# Fitting a Minibinder to a Bacterial Acetyltransferase

How does a small protein grip a surface that is partly greasy and partly charged? This site on a bacterial acetyltransferase centres on a helix that displays proline, alanine, glycine, leucine and histidine, with glutamates and arginines nearby. A binder must cover the nonpolar surface while leaving polar groups with partners or access to water.

The target sequence: MTFLHLRPGRGAVDQPDLVRIWRRAVDATHDFLAPADRDEIQAKLATDYLPAVTLTVAERAGAPVGFSGVAGDGLEMLFVDPDSRGSGVGTALLEQAITEQGVRRVEVNEQNPAATGFYLHRGFEIVGRSDTDADGRAYPLLRLRLRGSGPLA

The starting minibinder, 91 residues long: DLENILKYFKFALERGEPNLAVIFLQMIKDNVKDWDDDIDDVLELLDKLEEEADEFRKTIGDDPEDVEAYKKMKKIIEEARKITEKKRAAQ

Folding the sequences together gives this model.
């Protein structure tokens, strides 16, 4: 009986587990990221990126297995430990973000079609593209919005 | 939404990104057993994805990378169909 439990993030207490989950997930799904870029992002995760979002942590048997980070109506982060992929963790985090935190938009790497497919399957649609990520790195992003939520409505 | 999945596959092929289209199909195959969509709707999606791959084949020449991507698309779609049909038979 290993139920999935979602809880608010606990700031610095969670950071080691979330950094580990992030790195494991990125290493499994983001082959396109140069190792140096992964290292740079990881070095800033605890100090810059995690504090900038509202965190929700998914737990199974008392251990963190995934998390989301929300800012405004944007889903800024959604990462699941590879050992828990396909078990509903990502869906539960996304559904909570939409229904409880008002998430309506997400950006995904164009080079990560699996993540794109995850969101498309769950009601998001592509509304834009940029040639670079938010930090100016040459990793193109697709902008997705939940269908019916329009940017100017 | 299965319609948006089809739209993205078409988009990837129209942009000349057949290898991204292959990776996208692999994601479908790896996850389709866990989808809660109507099985007949999923089978219809797979039929439409195959139609788009076959249209792609008509637009490419003999470029080895494009031909290989097409062959992968067909194989992955058939594998996803078998998974989906097996799921129906188990109901």
């Amino acid at each position: 009986m290993t139920f999935l439990h979602l809880r608010p993030g606990r700031g610095a207490v969670d950071q080691p587990d979330l950094v580990r989950i992030w790195r494991r997930a990125v290493d499994a799904t983001h082959d396109f990221l140069a190792p140096a870029d992964r290292d740079e992002i990881q070095a800033k995760l605890a100090t810059d990126y995690l504090p900038a979002v509202t965190l929700t942590v998914a737990e199974r048997a008392g251990a963190p297995v995934g998390f989301s980070g929300v800012a405004g109506d944007g889903l800024e982060m959604l990462f699941v430990d590879p050992d828990s992929r396909g078990s509903g963790v990502g869906t539960a985090l996304l559904e909570q973000a939409i229904t409880e935190q008002g998430v309506r938009r997400v950006e995904v790497n164009e080079q990560n079609p699996a993540a794109t497919g995850f969101y498309l399957h769950r009601g998001f649609e592509i509304v834009g593209r940029s040639d670079t990520d938010a930090d100016g790195r040459a990793y193109p992003l697709l902008r997705l919005r939940l269908r019916g939520s329009g940017p100017l409505a | 939404d299965l319609e948006n999945i089809l739209k993205y596959f078409k988009f990837a092929l129209e942009r000349g990104e057949p290898n991204l289209a292959v990776i996208f199909l692999q994601m479908i195959k790896d996850n389709v057993k866990d989808w809660d969509d109507d099985i007949d709707d999923v089978l219809e999606l797979l039929d439409k994805l195959e139609e788009e791959a076959d249209e792609f084949r008509k637009t490419i020449g003999d470029d080895p990378e494009d031909v290989e991507a097409y062959k992968k698309m067909k194989k992955i779609i058939e594998e996803a169909r078998k998974i989906t049909e097996k799921k129906r038979a188990a109901q």

All structures and outcomes here are computed, and none has been tested experimentally. We compare each mutant with the parent sequence, meaning the best design so far. Swaps are always in the binder.

## D1E and D37N

Binder D1 makes backbone hydrogen bonds with target L120 and H121 and a salt bridge with R147. Binder D37 rests against H121 and hydrogen-bonds to it. Is the effect of D1E plus D37N on affinity enhancing, neutral or detrimental?

Prediction: Detrimental. The mutant cannot be placed reliably on the target, and we cannot tell which swap is responsible.

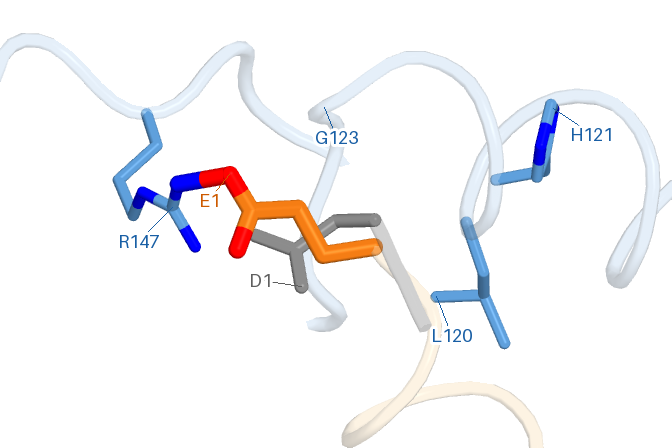
D1E beside target L120, H121 and R147, with the old side chain gray, the new one orange and target residues blue. Only one of the repeated predictions is pictured each time, with dashes for its possible hydrogen bonds; the text goes by what most predictions agree on, which may be fewer bonds.

## N4A

N4, on the binder's first helix, touches target L120 and hydrogen-bonds to the backbone of F124. Is N4A good or bad for binding?

Prediction: Neither good nor bad. Alanine keeps the L120 contact and gives up the hydrogen bond, which suggests that bond adds little. The parent sequence stays.

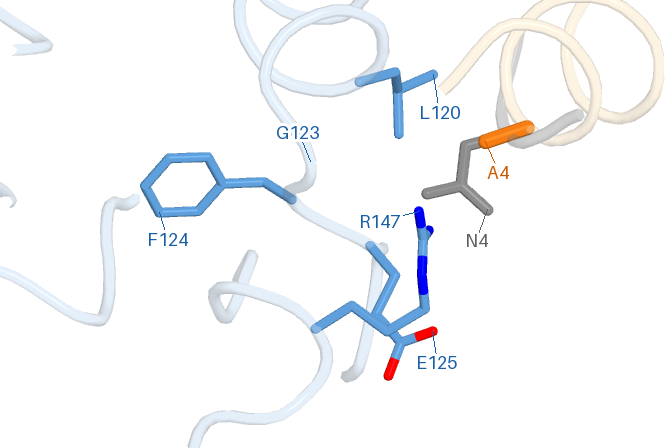
N4A near target L120 and F124.

## D1E and W35Q

D1 again starts from its bonds to target L120, H121 and R147, while binder loop residue W35 lies against H121. Does D1E with W35Q represent an improvement in binding?

Prediction: No, a regression. The binding position becomes uncertain. Losing the broad ring beside H121 may matter, but this pair cannot isolate it.

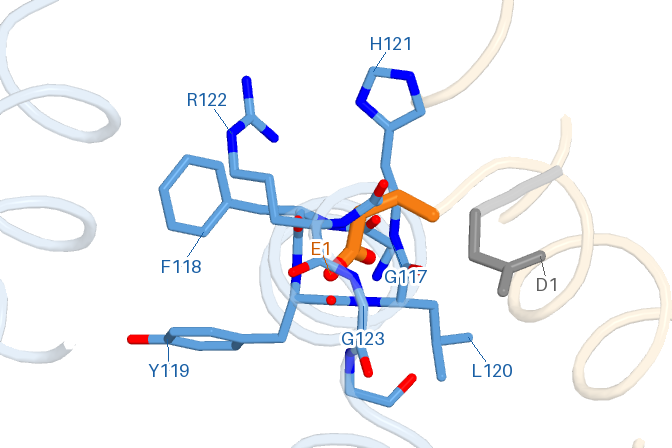
D1E, laid onto the parent's pose, beside target G117 through F124.

## L2Q

L2, early in the binder's first helix, only grazes target H121. Suppose L2Q were present. Would this become a poorer binder?

Prediction: Yes, a poorer one. No dependable complex emerges. So faint a contact does not explain the loss, though leucine might support the binder's own fold.

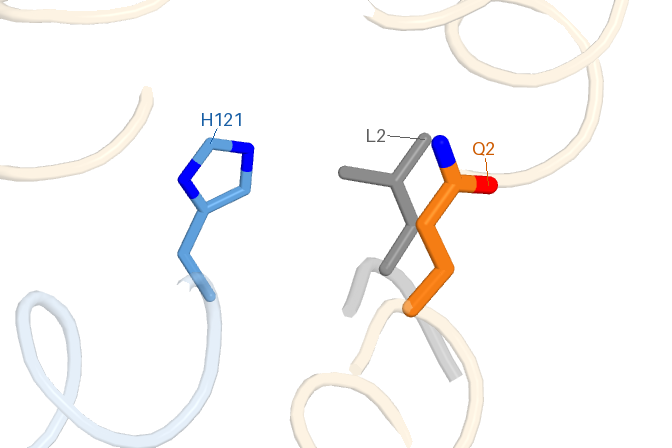
L2Q beside target H121.

## R15A

R15, farther along that helix, forms a salt bridge with target E110 and lies against the like-charged R129. How would you classify R15A: enhancing, neutral or detrimental?

Prediction: Detrimental, with no trustworthy placement. Alanine has neither arginine's reach nor its charge, so the lost pairing and packing may outweigh any relief from repulsion.

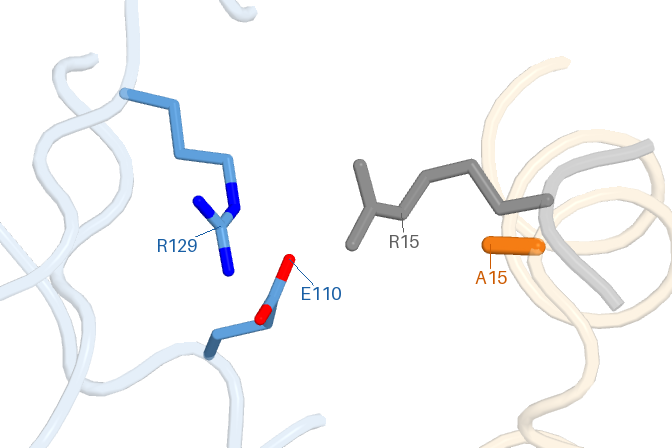
R15A with target E110 and R129.

## N4F

Return to binder N4, which contacts target L120 and the F124 backbone. Good or bad for binding: N4F?

Prediction: Bad. The modelled arrangement is unreliable. Since alanine is tolerated here, the bulky, rigid ring is a likelier cause than the missing hydrogen bond.

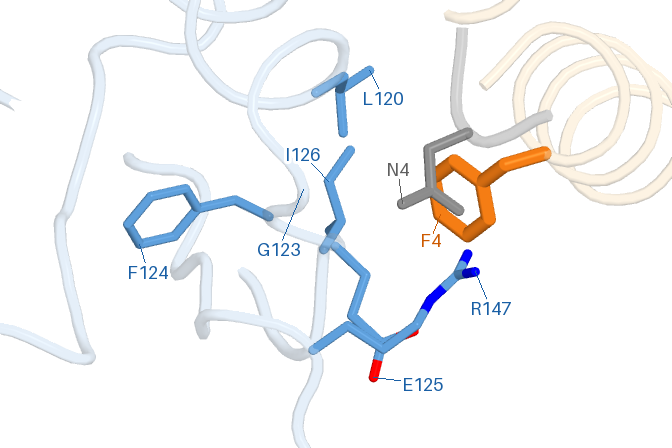
N4F among target L120, F124, E125 and R147.

## M27W

M27, on the binder's second helix, sits over target A114 and G117. Does the M27W mutant represent an improvement in binding?

Prediction: Yes, a large improvement. Tryptophan keeps those contacts and also reaches target F118. Alanine and glycine leave a low spot on a helix, and the flat indole ring probably covers it more fully than slender methionine. This mutant becomes the parent sequence.

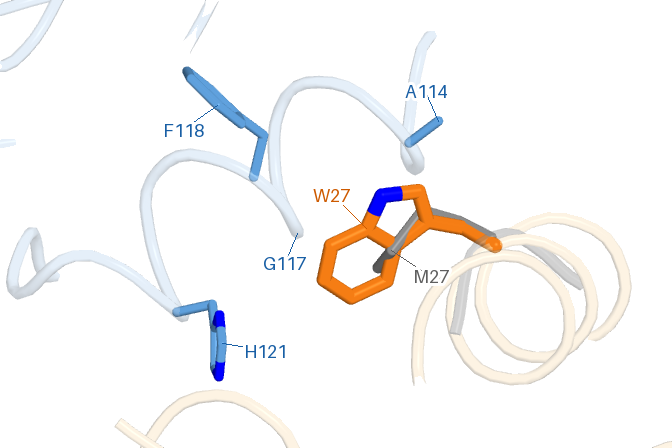
M27W with target A114, G117, F118 and H121.

## D1S

Binder D1 holds target L120 and H121 through its backbone and R147 through its charge. Suppose D1S were present. Would binding be poorer?

Prediction: No, about as good as before. Serine keeps the backbone bonds, while the salt bridge disappears, as does a hydrogen bond that binder N4 makes to R147 in this parent. Those side-chain links appear dispensable. The swap is not kept.

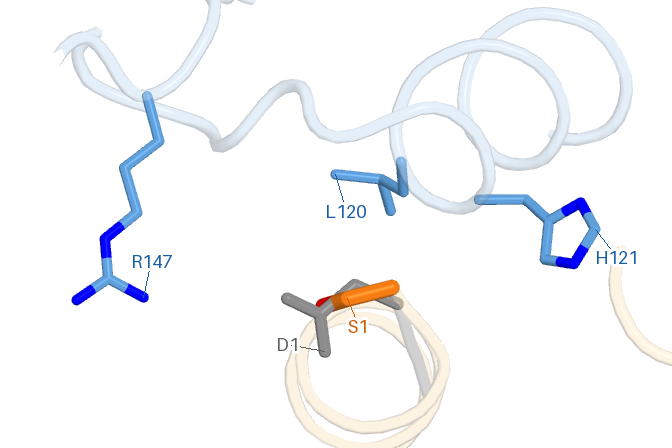
D1S near target L120, H121 and R147.

## F24L

Binder F24, about a turn from W27, presses against target P113 and G117. Is F24L enhancing, neutral or detrimental for affinity?

Prediction: Enhancing. Leucine only brushes those residues, but W27 gains contact with target H121, while binder N4 loses its hydrogen bond to target R147. Perhaps a smaller neighbour lets the tryptophan settle better. F24L joins the parent sequence.

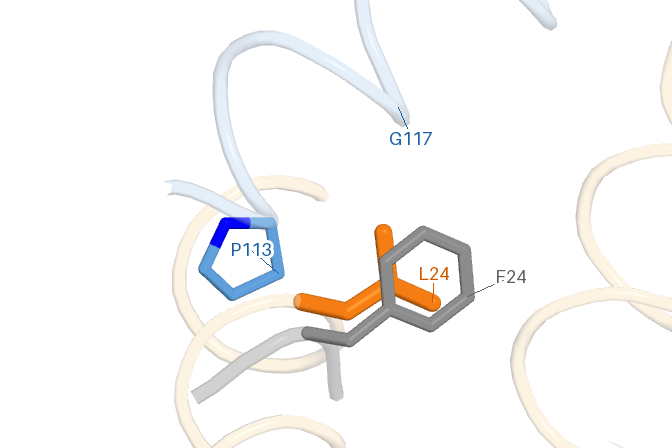
F24L beside target P113 and G117.

## D1S in the F24L background

Binder D1 now lies against target R147, in addition to its salt bridge and backbone bonds. Is D1S good or bad for binding here?

Prediction: Neither. Only the backbone bonds to target L120 and H121 remain, again suggesting that the charge is optional. The parent sequence retains D1.

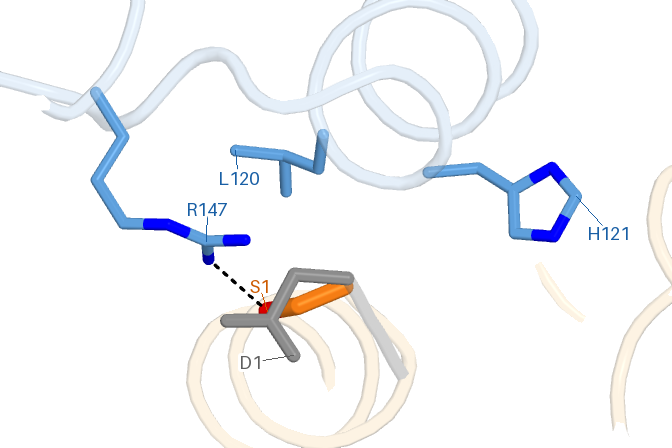
D1S with target L120, H121 and R147.

## D37G

From a binder loop, D37 both touches and hydrogen-bonds to target H121. Does D37G improve binding?

Prediction: No, it is a large regression, leaving no convincing binding position. Glycine removes the side chain that partners the histidine and may also loosen the loop.

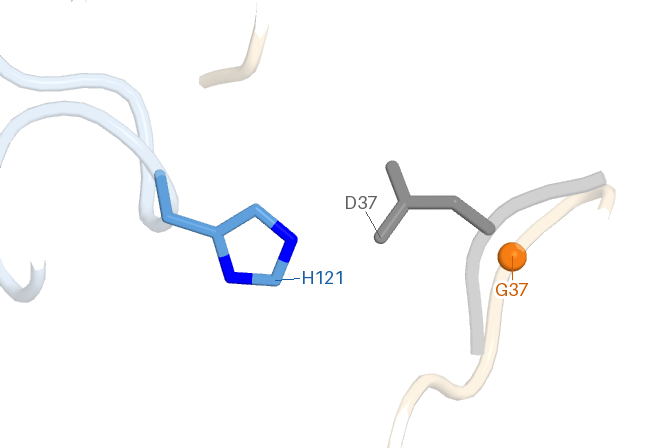
D37G, laid onto the parent's pose, near target H121.

## W27T and D34N

Binder W27 covers target A114, G117, F118 and H121, while D34, on the same binder helix, skims target G86. Suppose W27T and D34N were present. Would this be a poorer binder?

Prediction: Yes, a far poorer one. The complex cannot be modelled with confidence. Threonine seems too small to replace the indole, although D34N may share the blame.

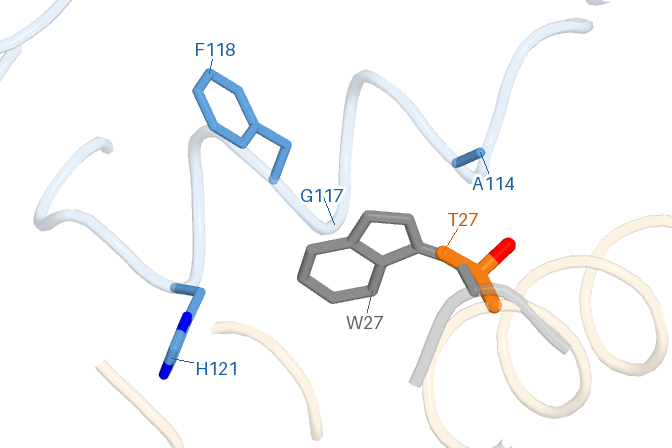
W27T with target A114, G117, F118 and H121.

## I23T

I23, on the binder's second helix, leans on target P113. Classify I23T: enhancing, neutral or detrimental?

Prediction: Strongly detrimental. Threonine still touches P113, and elsewhere binder D1 loses its packing against target R147. These modest changes hardly explain so large a drop. Plausibly, a smaller side chain bearing a hydroxyl is a poor match for proline's nonpolar ring.

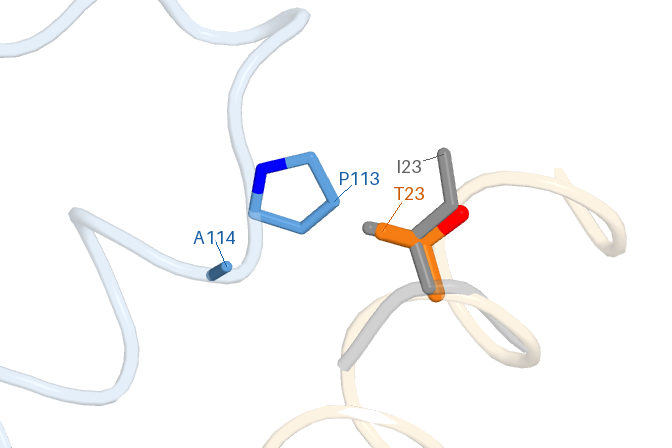
I23T beside target P113 and A114.

## N4L and A12I

On the binder's first helix, N4 now touches only target L120, and A12 has no consistent target contact. Good or bad for binding: N4L with A12I?

Prediction: Good. L4 contacts target L120, E125 and R147, and I12 lightly meets P113, though binder D1 loses its packing against R147. Leucine may be using the carbon stems of those charged residues, but neither swap can be credited alone. Both enter the parent sequence.

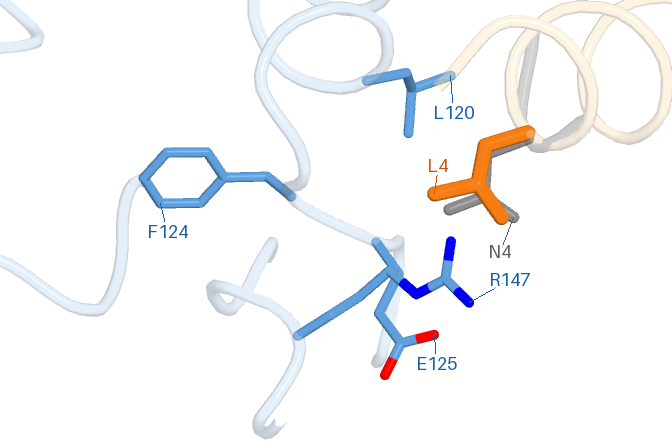
N4L among target L120, F124, E125 and R147.

## D1G and D37L

Binder D1 bonds to the backbone of target L120 and H121 and pairs with R147, while binder D37 hydrogen-bonds to H121. Does D1G with D37L represent an improvement?

Prediction: No, a large regression. G1 keeps only the L120 bond, and L37 touches H121 without hydrogen bonding. Binder Y8 gains contact with target L142. The lost hydrogen bonds to H121 are a plausible cause, with either swap or both contributing.

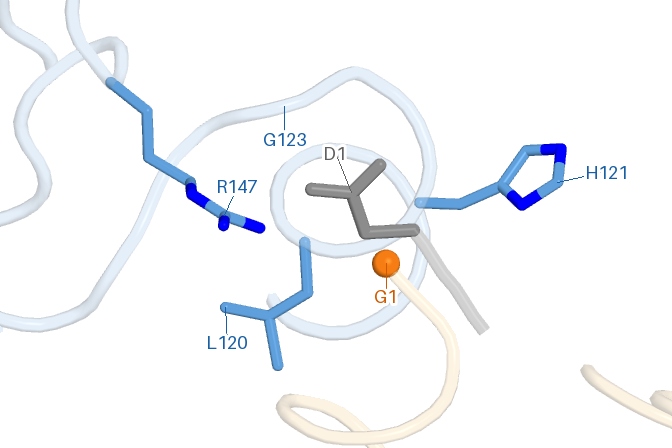
D1G near target L120, H121 and R147.

## W35V

Binder W35 rests on target H121. Suppose W35V were present. Would the binder hold its target less well?

Prediction: Yes, far less well, and its placement becomes doubtful. This single swap shows that the position matters in the model, probably because short, branched valine cannot supply tryptophan's broad surface.

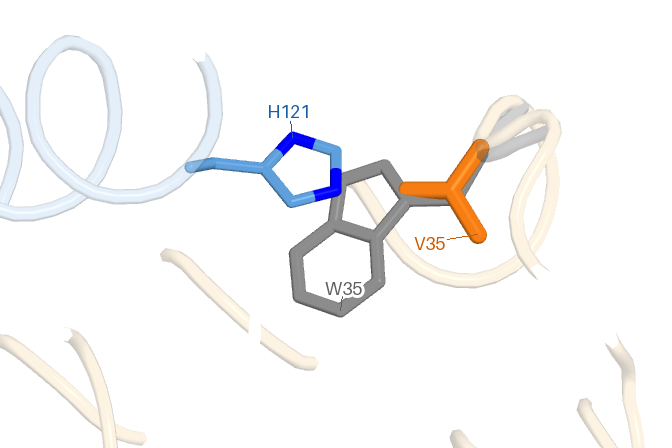
W35V, laid onto the parent's pose, beside target H121.

## F11Y

F11, on the binder's first helix, has no steady partner on the target. Is F11Y enhancing, neutral or detrimental?

Prediction: Neutral. Tyrosine just reaches target E110 and R129, and binder Y8 picks up target L142. These peripheral contacts apparently add little, and the swap is not carried forward.

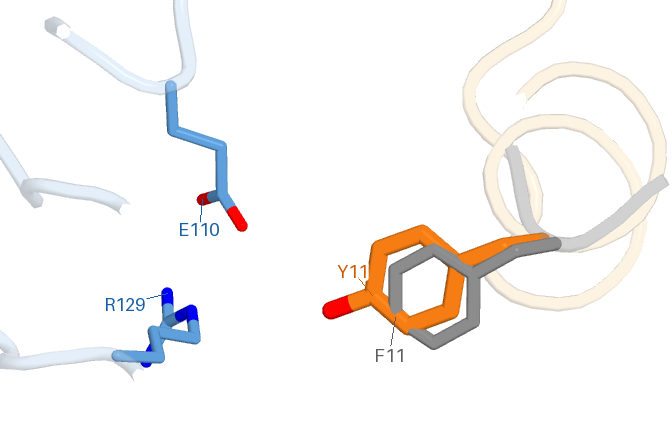
F11Y with target E110 and R129.

## What does this target want?

The best design carries N4L, A12I, F24L and M27W. It is predicted to bind far better than the start, with a confidently modelled interface.

Its sequence: DLELILKYFKFILERGEPNLAVILLQWIKDNVKDWDDDIDDVLELLDKLEEEADEFRKTIGDDPEDVEAYKKMKKIIEEARKITEKKRAAQ

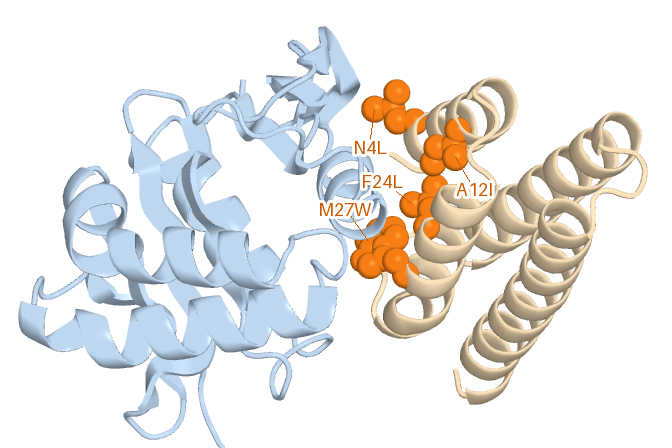
The whole final complex, with the target pale blue, the binder pale orange and side chains that differ from the start as orange spheres.

The predictions favor nonpolar side chains sized to the target helix. That means a broad tryptophan at binder position 27 over target A114, G117 and F118, leucine rather than phenylalanine beside it at 24, and isoleucine at 23 against target P113. Binder L4 and I12 are favored as a pair. Binder I5, Y8 and L20 also line the interface, though no mutant tests them.

Around target H121, the predictions favor a large aromatic residue at binder position 35 and a hydrogen-bonding aspartate at 37. Position 1 accepts aspartate or serine, both of which preserve its backbone bonds. Binder L2 and R15 are also worth keeping, although contacts explain them less well: L2 only grazes the target at the start, and R15 no longer shows its salt bridge to target E110 in the final model.

What should we avoid? The predictions disfavor phenylalanine at binder position 4, threonine at 23, and trimming the side chains at 35 or 37. Extra contacts at the rim do not by themselves promise better predicted binding.